Researcher: The target is the ATP synthase epsilon chain from Phycisphaerae: MSKTFRCTVVTPARAVFDDAVSYATFPAWDGQQGVLPGQSPILSRLGIGPMRVDADGGSQWWLVEGGFAQIRDDVLMILTERATPVDELSAAEAEEALVDANERARSGGVDRQVVEADQQRARARKAMALAHGGNPGH

The starting binder is a nanobody, numbered sequentially: QVQLVESGGGLVQPGGSLRLSCVDSRSGVRLILMNWYRQAPGKERELVAALNILGTTKYADSVKGRFTISRDNAKNTVYLQMRDLKPEDTAVYYCNLLSLSDKSGGPWGQGTQVTVSS

The two are predicted to dock like this:
Amino acid sequence: MSKTFRCTVVTPARAVFDDAVSYATFPAWDGQQGVLPGQSPILSRLGIGPMRVDADGGSQWWLVEGGFAQIRDDVLMILTERATPVDELSAAEAEEALVDANERARSGGVDRQVVEADQQRARARKAMALAHGGNPGH
Amino acid sequence: QVQLVESGGGLVQPGGSLRLSCVDSRSGVRLILMNWYRQAPGKERELVAALNILGTTKYADSVKGRFTISRDNAKNTVYLQMRDLKPEDTAVYYCNLLSLSDKSGGPWGQGTQVTVSS
């Protein structure tokens, strides 16, 4: 019998995923965290990056953007501001957002941290979208 | 069939260094996450290092500051540079390279043995 743990992914609007998984990975703010059954308790801020789960029905990928991750009693709870299934990401929209954020960065406004975060989100969305529909290898 | 080939393992004294390589024979595969795992006799497999498509890394606490994961896209190879090796690092090391097309956890290599003994 394969060991599993419960994984839930919740946004402000709804629960996006809730099932038993054998493996999960999520972007902690300090790096890409991997989780196996019996993982010690964790409470971590989320960064921006790929999240994957392995369940009996197959593997699923999202881009998660901010929030928190908690592991307690063999339950992984992801509370994220946004979880976008990888096949719903648009490279064109991400490129447009990146161009906009780069323009705001050149203007030198007081919202430097916000602009840097917008650049990071746009780069991540673009990279994931291109990996889904782009040429293999790069 | 997916084939990952690990190499670079061996016998080394405490404090020594090794560089492991994982060569991916698949062409044109778009990798999202590149992992190194290890498994010591009688123990569960544990994640040692991860590198994602955004360039972000994560290391197990037991290897932070001693191990470095990297990728050479031109050679389609993922590396694990291990420094200041300790007996506790003795294990078979496996790479695991995940793409969007992998439905069930992605392919694993055969592993390479690292033995650290005084």

Modeller: All structures and outcomes here are computed predictions, with no experimental confirmation.

Researcher: The binder's Gly28, in CDR1, has no steady contact with the target. Does Gly28 to Asn make a weaker binder?

Modeller: Yes, it is predicted to be weaker, so the starting design remains the reference. The candidate finds no reliable pose, leaving no contacts to explain why.

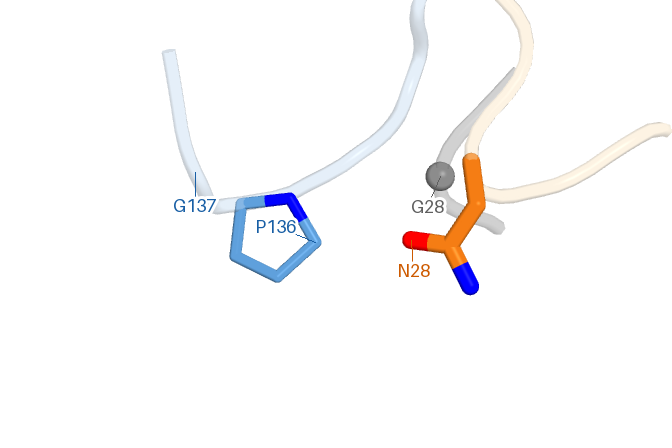
Gly28 to Asn near target Pro136 and Gly137, with the old residue gray, the new one orange and the target blue. Here and below, any dashes link polar atoms that lie close in one sampled model; some don't hold up in repeat predictions, and the text doesn't count them.

Researcher: Gly105, in CDR3, only grazes target Arg52, Asp54 and Ser59. Does Gly105 to Tyr hurt binding?

Modeller: Yes, the prediction is that it hurts. The tyrosine rests on target Tyr23 and its backbone hydrogen-bonds to Asp54, but binder Lys103 loses its backbone-to-backbone bond with target Ser59. Accommodating the ring may distort the loop.

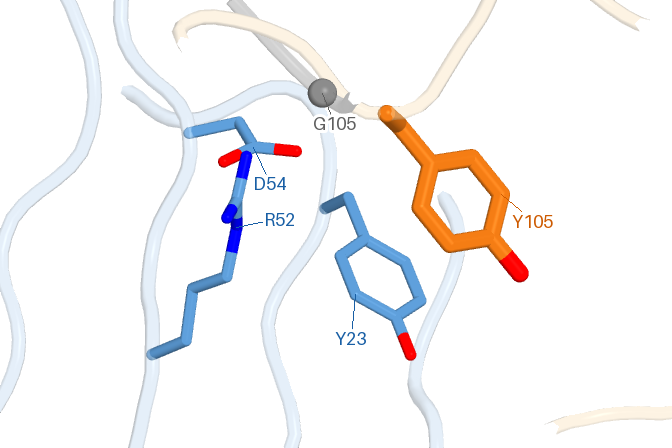
Gly105 to Tyr, with target Tyr23, Arg52 and Asp54.

Researcher: Val29, in CDR1, makes no lasting contact. Which direction does binding move with Val29 to Ile?

Modeller: Downward, in the prediction. The isoleucine just brushes target Pro136, and binder Leu33 picks up target Trp61. Neither contact explains the decline.

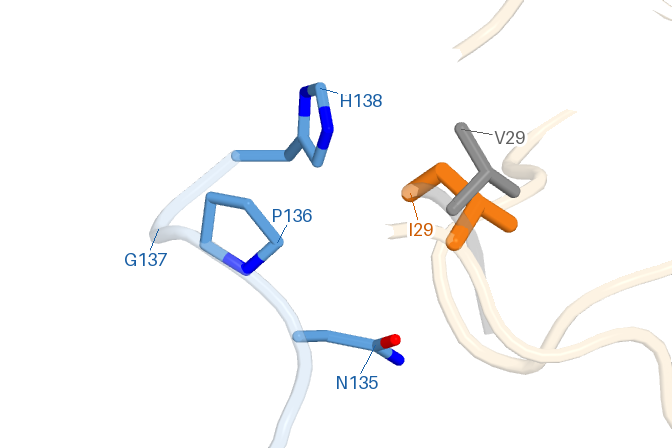
Val29 to Ile, with target Asn135, Pro136, Gly137 and His138.

Researcher: Lys103, in CDR3, hydrogen-bonds through its backbone to target Ser59. Is Lys103 to Glu likely to make the binder stickier?

Modeller: No, it is predicted to be less sticky. The glutamate only skims target Arg52 and Ser59, and the bonds are gone. Reversing the charge may shift the backbone that made them.

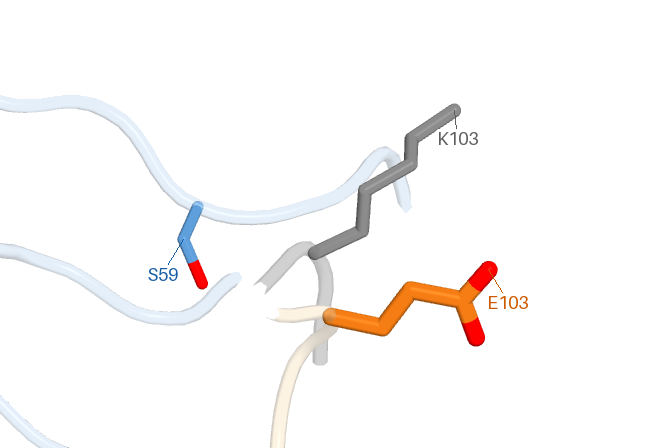
Lys103 to Glu, with target Ser59.

Researcher: Leu33, in CDR1, lies against target Thr25 and Gln32. Is the Leu33 to Ile candidate a weaker or stronger partner?

Modeller: Stronger, by prediction, and it becomes the reference. Isoleucine keeps both contacts and adds target Pro50 and Trp61, though binder Lys58 loses a hydrogen bond to target Gln33. Branching nearer the backbone seems to fit this hydrophobic patch better at the same size.

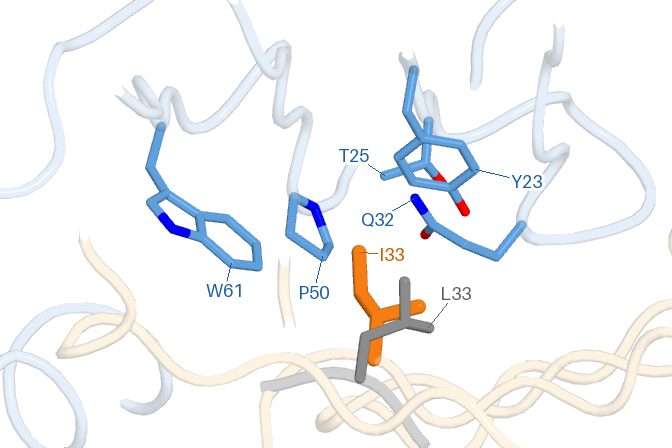
Leu33 to Ile, with target Tyr23, Thr25, Gln32, Pro50 and Trp61.

Researcher: Back to Gly105, which grazes target Arg52, Asp54 and Ser59. With Gly105 to Leu, would binding suffer?

Modeller: Yes, modelled binding suffers. The leucine meets target Tyr23 and Asp54, with a backbone bond to the latter. Both substitutions here add contacts yet fare worse, suggesting that the loop needs glycine's smallness or flexibility.

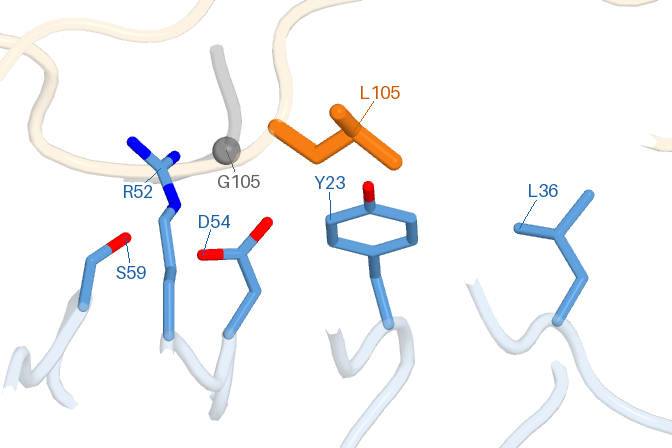
Gly105 to Leu, with target Tyr23, Leu36, Arg52, Asp54 and Ser59.

Researcher: Lys58, in CDR2, forms a salt bridge with target Asp30 and lies along Gly31, Gln32 and Gln33. Does Lys58 to Tyr weaken the binder?

Modeller: Yes, it is expected to bind more weakly. Tyrosine covers the same three residues but has no positive charge for Asp30. The lost salt bridge is the likely cost.

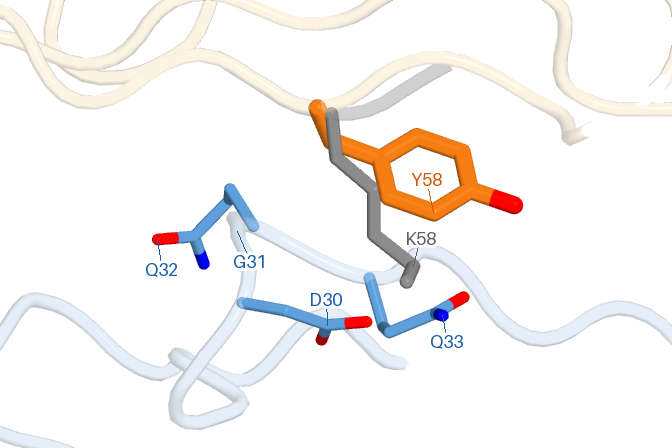
Lys58 to Tyr, with target Asp30, Gly31, Gln32 and Gln33.

Researcher: Gly28 still has no steady contact. Does Gly28 to Asn hurt binding now that the reference carries Ile33?

Modeller: No, it is predicted to help, and this candidate becomes the reference. Asn28 makes no steady contact either, but binder Ser104 gains a backbone hydrogen bond to target Ser59. Any benefit is probably indirect. The same mutation fared worse alongside Leu33, so its effect appears to depend on context.

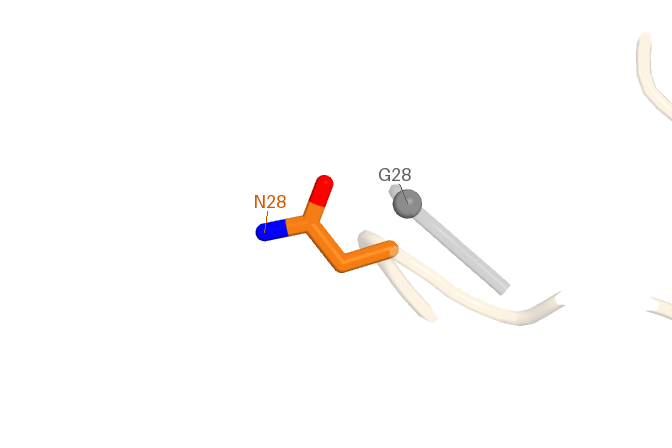
Gly28 to Asn, with no target residue close enough to draw.

Researcher: Ile53, in CDR2, lightly touches Ala127, Met128 and Ala131 on a target helix. Which way does binding move with Ile53 to Gly?

Modeller: Sharply downward, according to the prediction, and no dependable pose emerges. Despite its light contacts, the isoleucine may support CDR2, which glycine would leave too flexible.

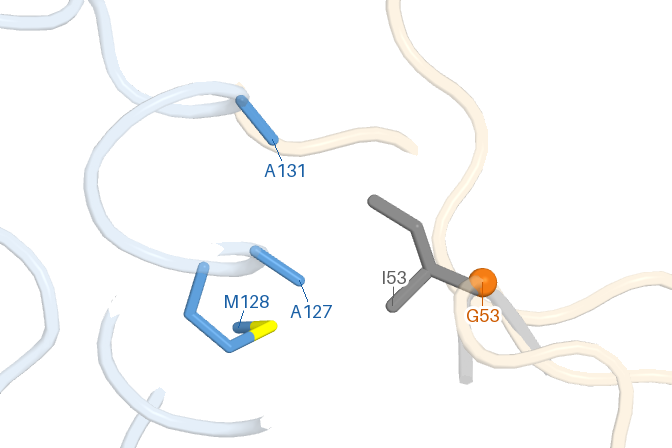
Ile53 to Gly, laid onto the earlier pose, with target Ala127, Met128 and Ala131.

Researcher: Ser104, in CDR3, has that backbone bond to target Ser59. Is Ser104 to Pro likely to make the binder stickier?

Modeller: No, the expectation is less sticky. Proline sits against target Asp54 and Gly58, and its neighbours gain backbone bonds. However, binder Asp102 loses its salt bridge to target Arg52, and binder Lys103 its backbone pairing with target Ser59. The rigid ring, which also removes a backbone NH, probably reshapes the loop.

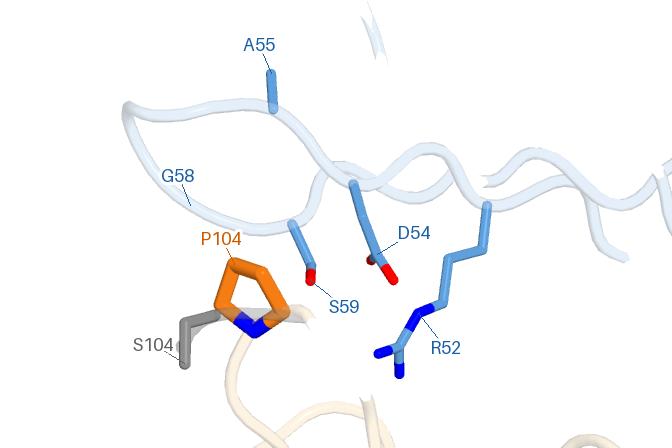
Ser104 to Pro, with target Arg52, Asp54, Ala55, Gly58 and Ser59.

Researcher: Asp102, in CDR3, leans on target Arg52 and forms that salt bridge. Is the Asp102 to Gln candidate weaker or stronger?

Modeller: Much weaker, as modelled. Glutamine hardly reaches target Arg52 and Ser59. It is polar but neutral, so the negative charge is probably what matters.

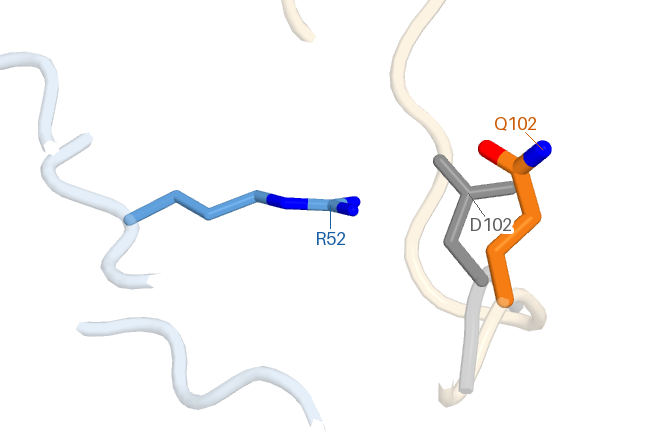
Asp102 to Gln, with target Arg52.

Researcher: Leu54, in CDR2, rests on target Ala124. With Leu54 to Phe, would binding suffer?

Modeller: Yes, predicted binding suffers greatly. The ring touches target Gly49, Pro50, Ala124, Ala127 and Met128, so contact is not lacking. It may fit poorly between strand and helix.

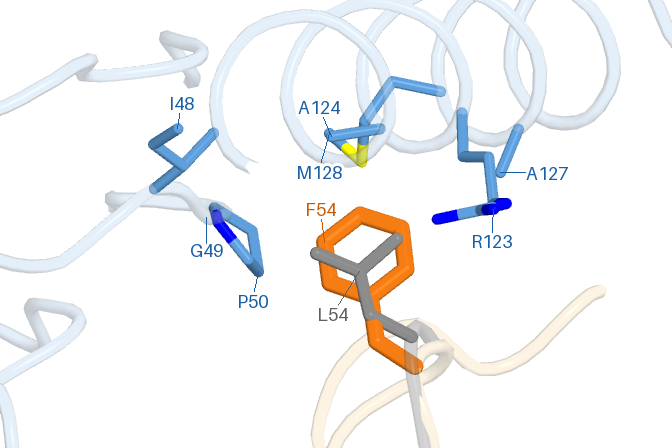
Leu54 to Phe, with target Ile48, Gly49, Pro50, Arg123, Ala124, Ala127 and Met128.

Researcher: Leu98, in CDR3, presses against target Arg52 and Trp61. Does Leu98 to Val make a weaker binder?

Modeller: Yes, a far weaker one in the prediction. Valine keeps only Trp61. Binder Ile33 also leaves target Pro50, and binder Tyr37 loses its hydrogen bond to target Tyr23. The shorter side chain seems to loosen the surrounding interface.

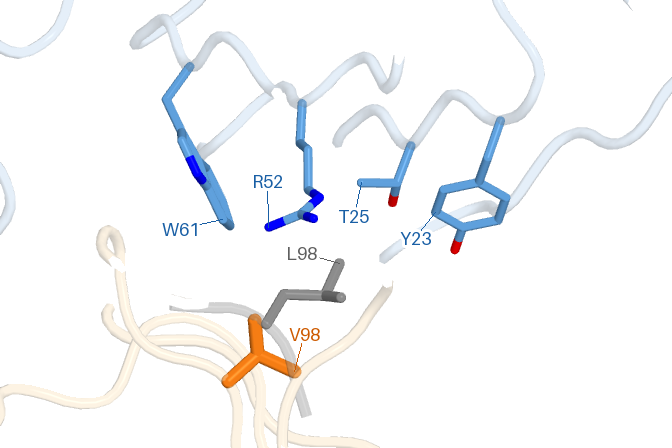
Leu98 to Val, with target Tyr23, Thr25, Arg52 and Trp61.

Researcher: Asn52, in the binder's CDR2, hydrogen-bonds to target Gln32 and touches Pro50. Does Asn52 to Met hurt binding?

Modeller: Yes, it is predicted to hurt badly, and the candidate settles into no convincing pose. Methionine is longer and lacks the amide, so it probably cannot replace that polar anchor.

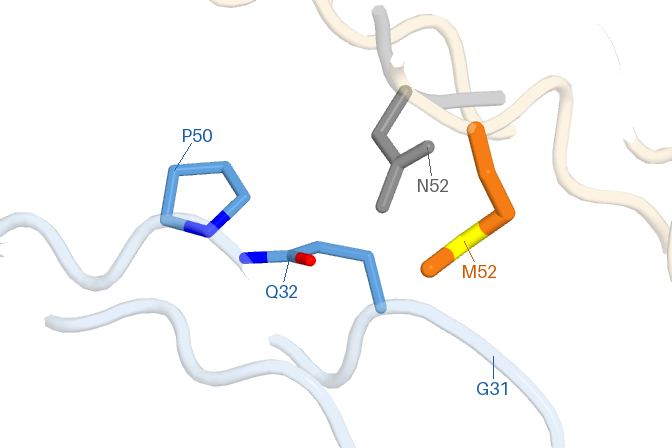
Asn52 to Met, with target Gly31, Gln32 and Pro50.

Researcher: Ile33 sits against target Thr25, Gln32, Pro50 and Trp61. Which direction does binding move with Ile33 to Trp?

Modeller: Steeply downward, as computed. The binder adopts a different pose, with the tryptophan on target Val10, Thr11, Pro12 and Leu79. The original site accepts leucine and prefers isoleucine, but apparently has no room for a double ring.

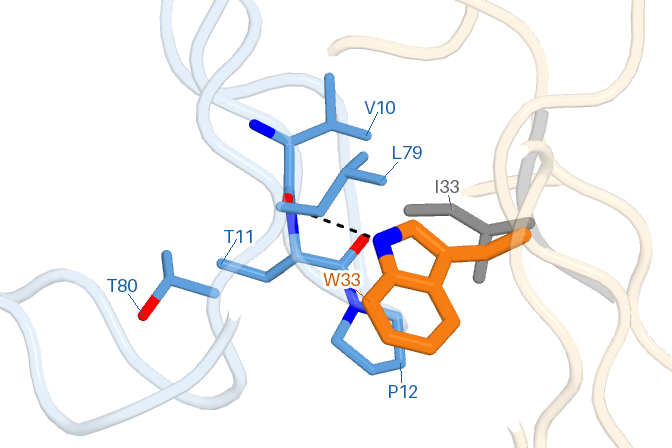
Ile33 to Trp, the old binder laid onto the new pose, with target Val10, Thr11, Pro12, Leu79 and Thr80.

Researcher: Leu100, in CDR3, nestles among target Trp61, Val86, Ala131 and His132. Is Leu100 to Pro likely to make the binder stickier?

Modeller: No, it is predicted to be far less sticky. The pose changes and the proline holds no steady contact. It probably both empties a largely hydrophobic pocket and constrains the loop.

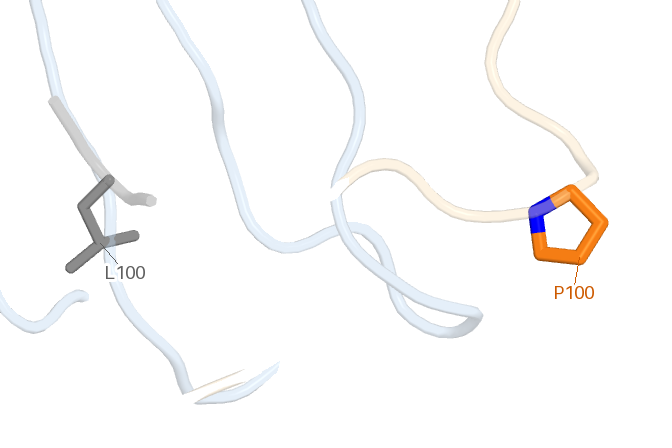
Leu100 to Pro, the old binder laid onto the new pose, with no target residue close enough to draw.

Researcher: Back to Leu54, resting on target Ala124. Is the Leu54 to Val candidate a weaker or stronger partner?

Modeller: Far weaker, the prediction says. Valine still touches Ala124, while binder Ser104 loses its bond to target Ser59. The contacts hardly explain so large a drop, but with phenylalanine also faring badly, leucine's size and shape appear important.

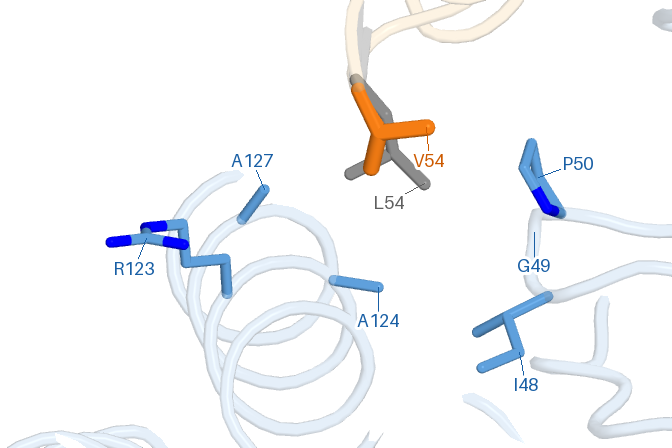
Leu54 to Val, with target Ile48, Gly49, Pro50, Arg123, Ala124 and Ala127.

Researcher: Which design is best overall?

Modeller: The one carrying Leu33 to Ile and Gly28 to Asn. It is predicted to bind far better than the start, with moderate confidence in its interface. Its sequence is: QVQLVESGGGLVQPGGSLRLSCVDSRSNVRLIIMNWYRQAPGKERELVAALNILGTTKYADSVKGRFTISRDNAKNTVYLQMRDLKPEDTAVYYCNLLSLSDKSGGPWGQGTQVTVSS

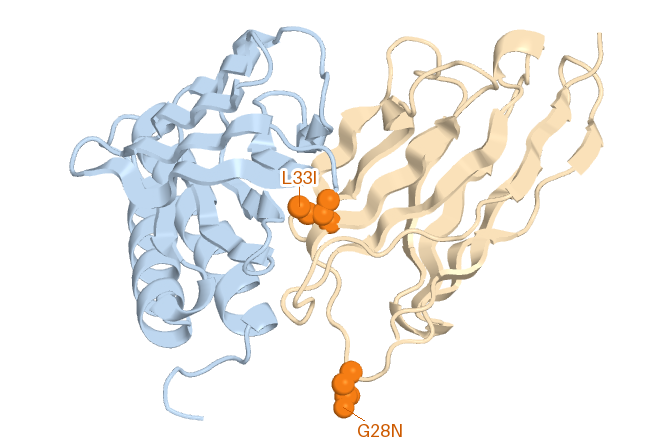
The final complex, with the target pale blue, the binder pale orange and the mutated side chains as orange spheres.

Researcher: What does this target want from a binder?

Modeller: The predictions favor closely fitted aliphatic side chains around target Trp61, supplied by binder Ile33, Leu98 and Leu100. Binder Ile32 shares that patch, though it is never varied. Facing the target helix, they favor binder Ile53 and Leu54.

Around this core they favor matched polar partners: binder Asp102 for target Arg52, binder Lys58 for target Asp30, and binder Asn52 for target Gln32. CDR3 does best with Lys103 and Ser104 holding target Ser59 through their backbones, and with glycine at 105. Asn28 helps alongside Ile33, apparently indirectly.

They disfavor aromatic bulk at binder positions 33, 54 and 105, shorter side chains at 53, 54 and 98, proline at 100 or 104, and loss of either salt bridge. Extra contacts alone do not improve predicted binding, which seems to depend more on fit and on preserving the shape of the loops.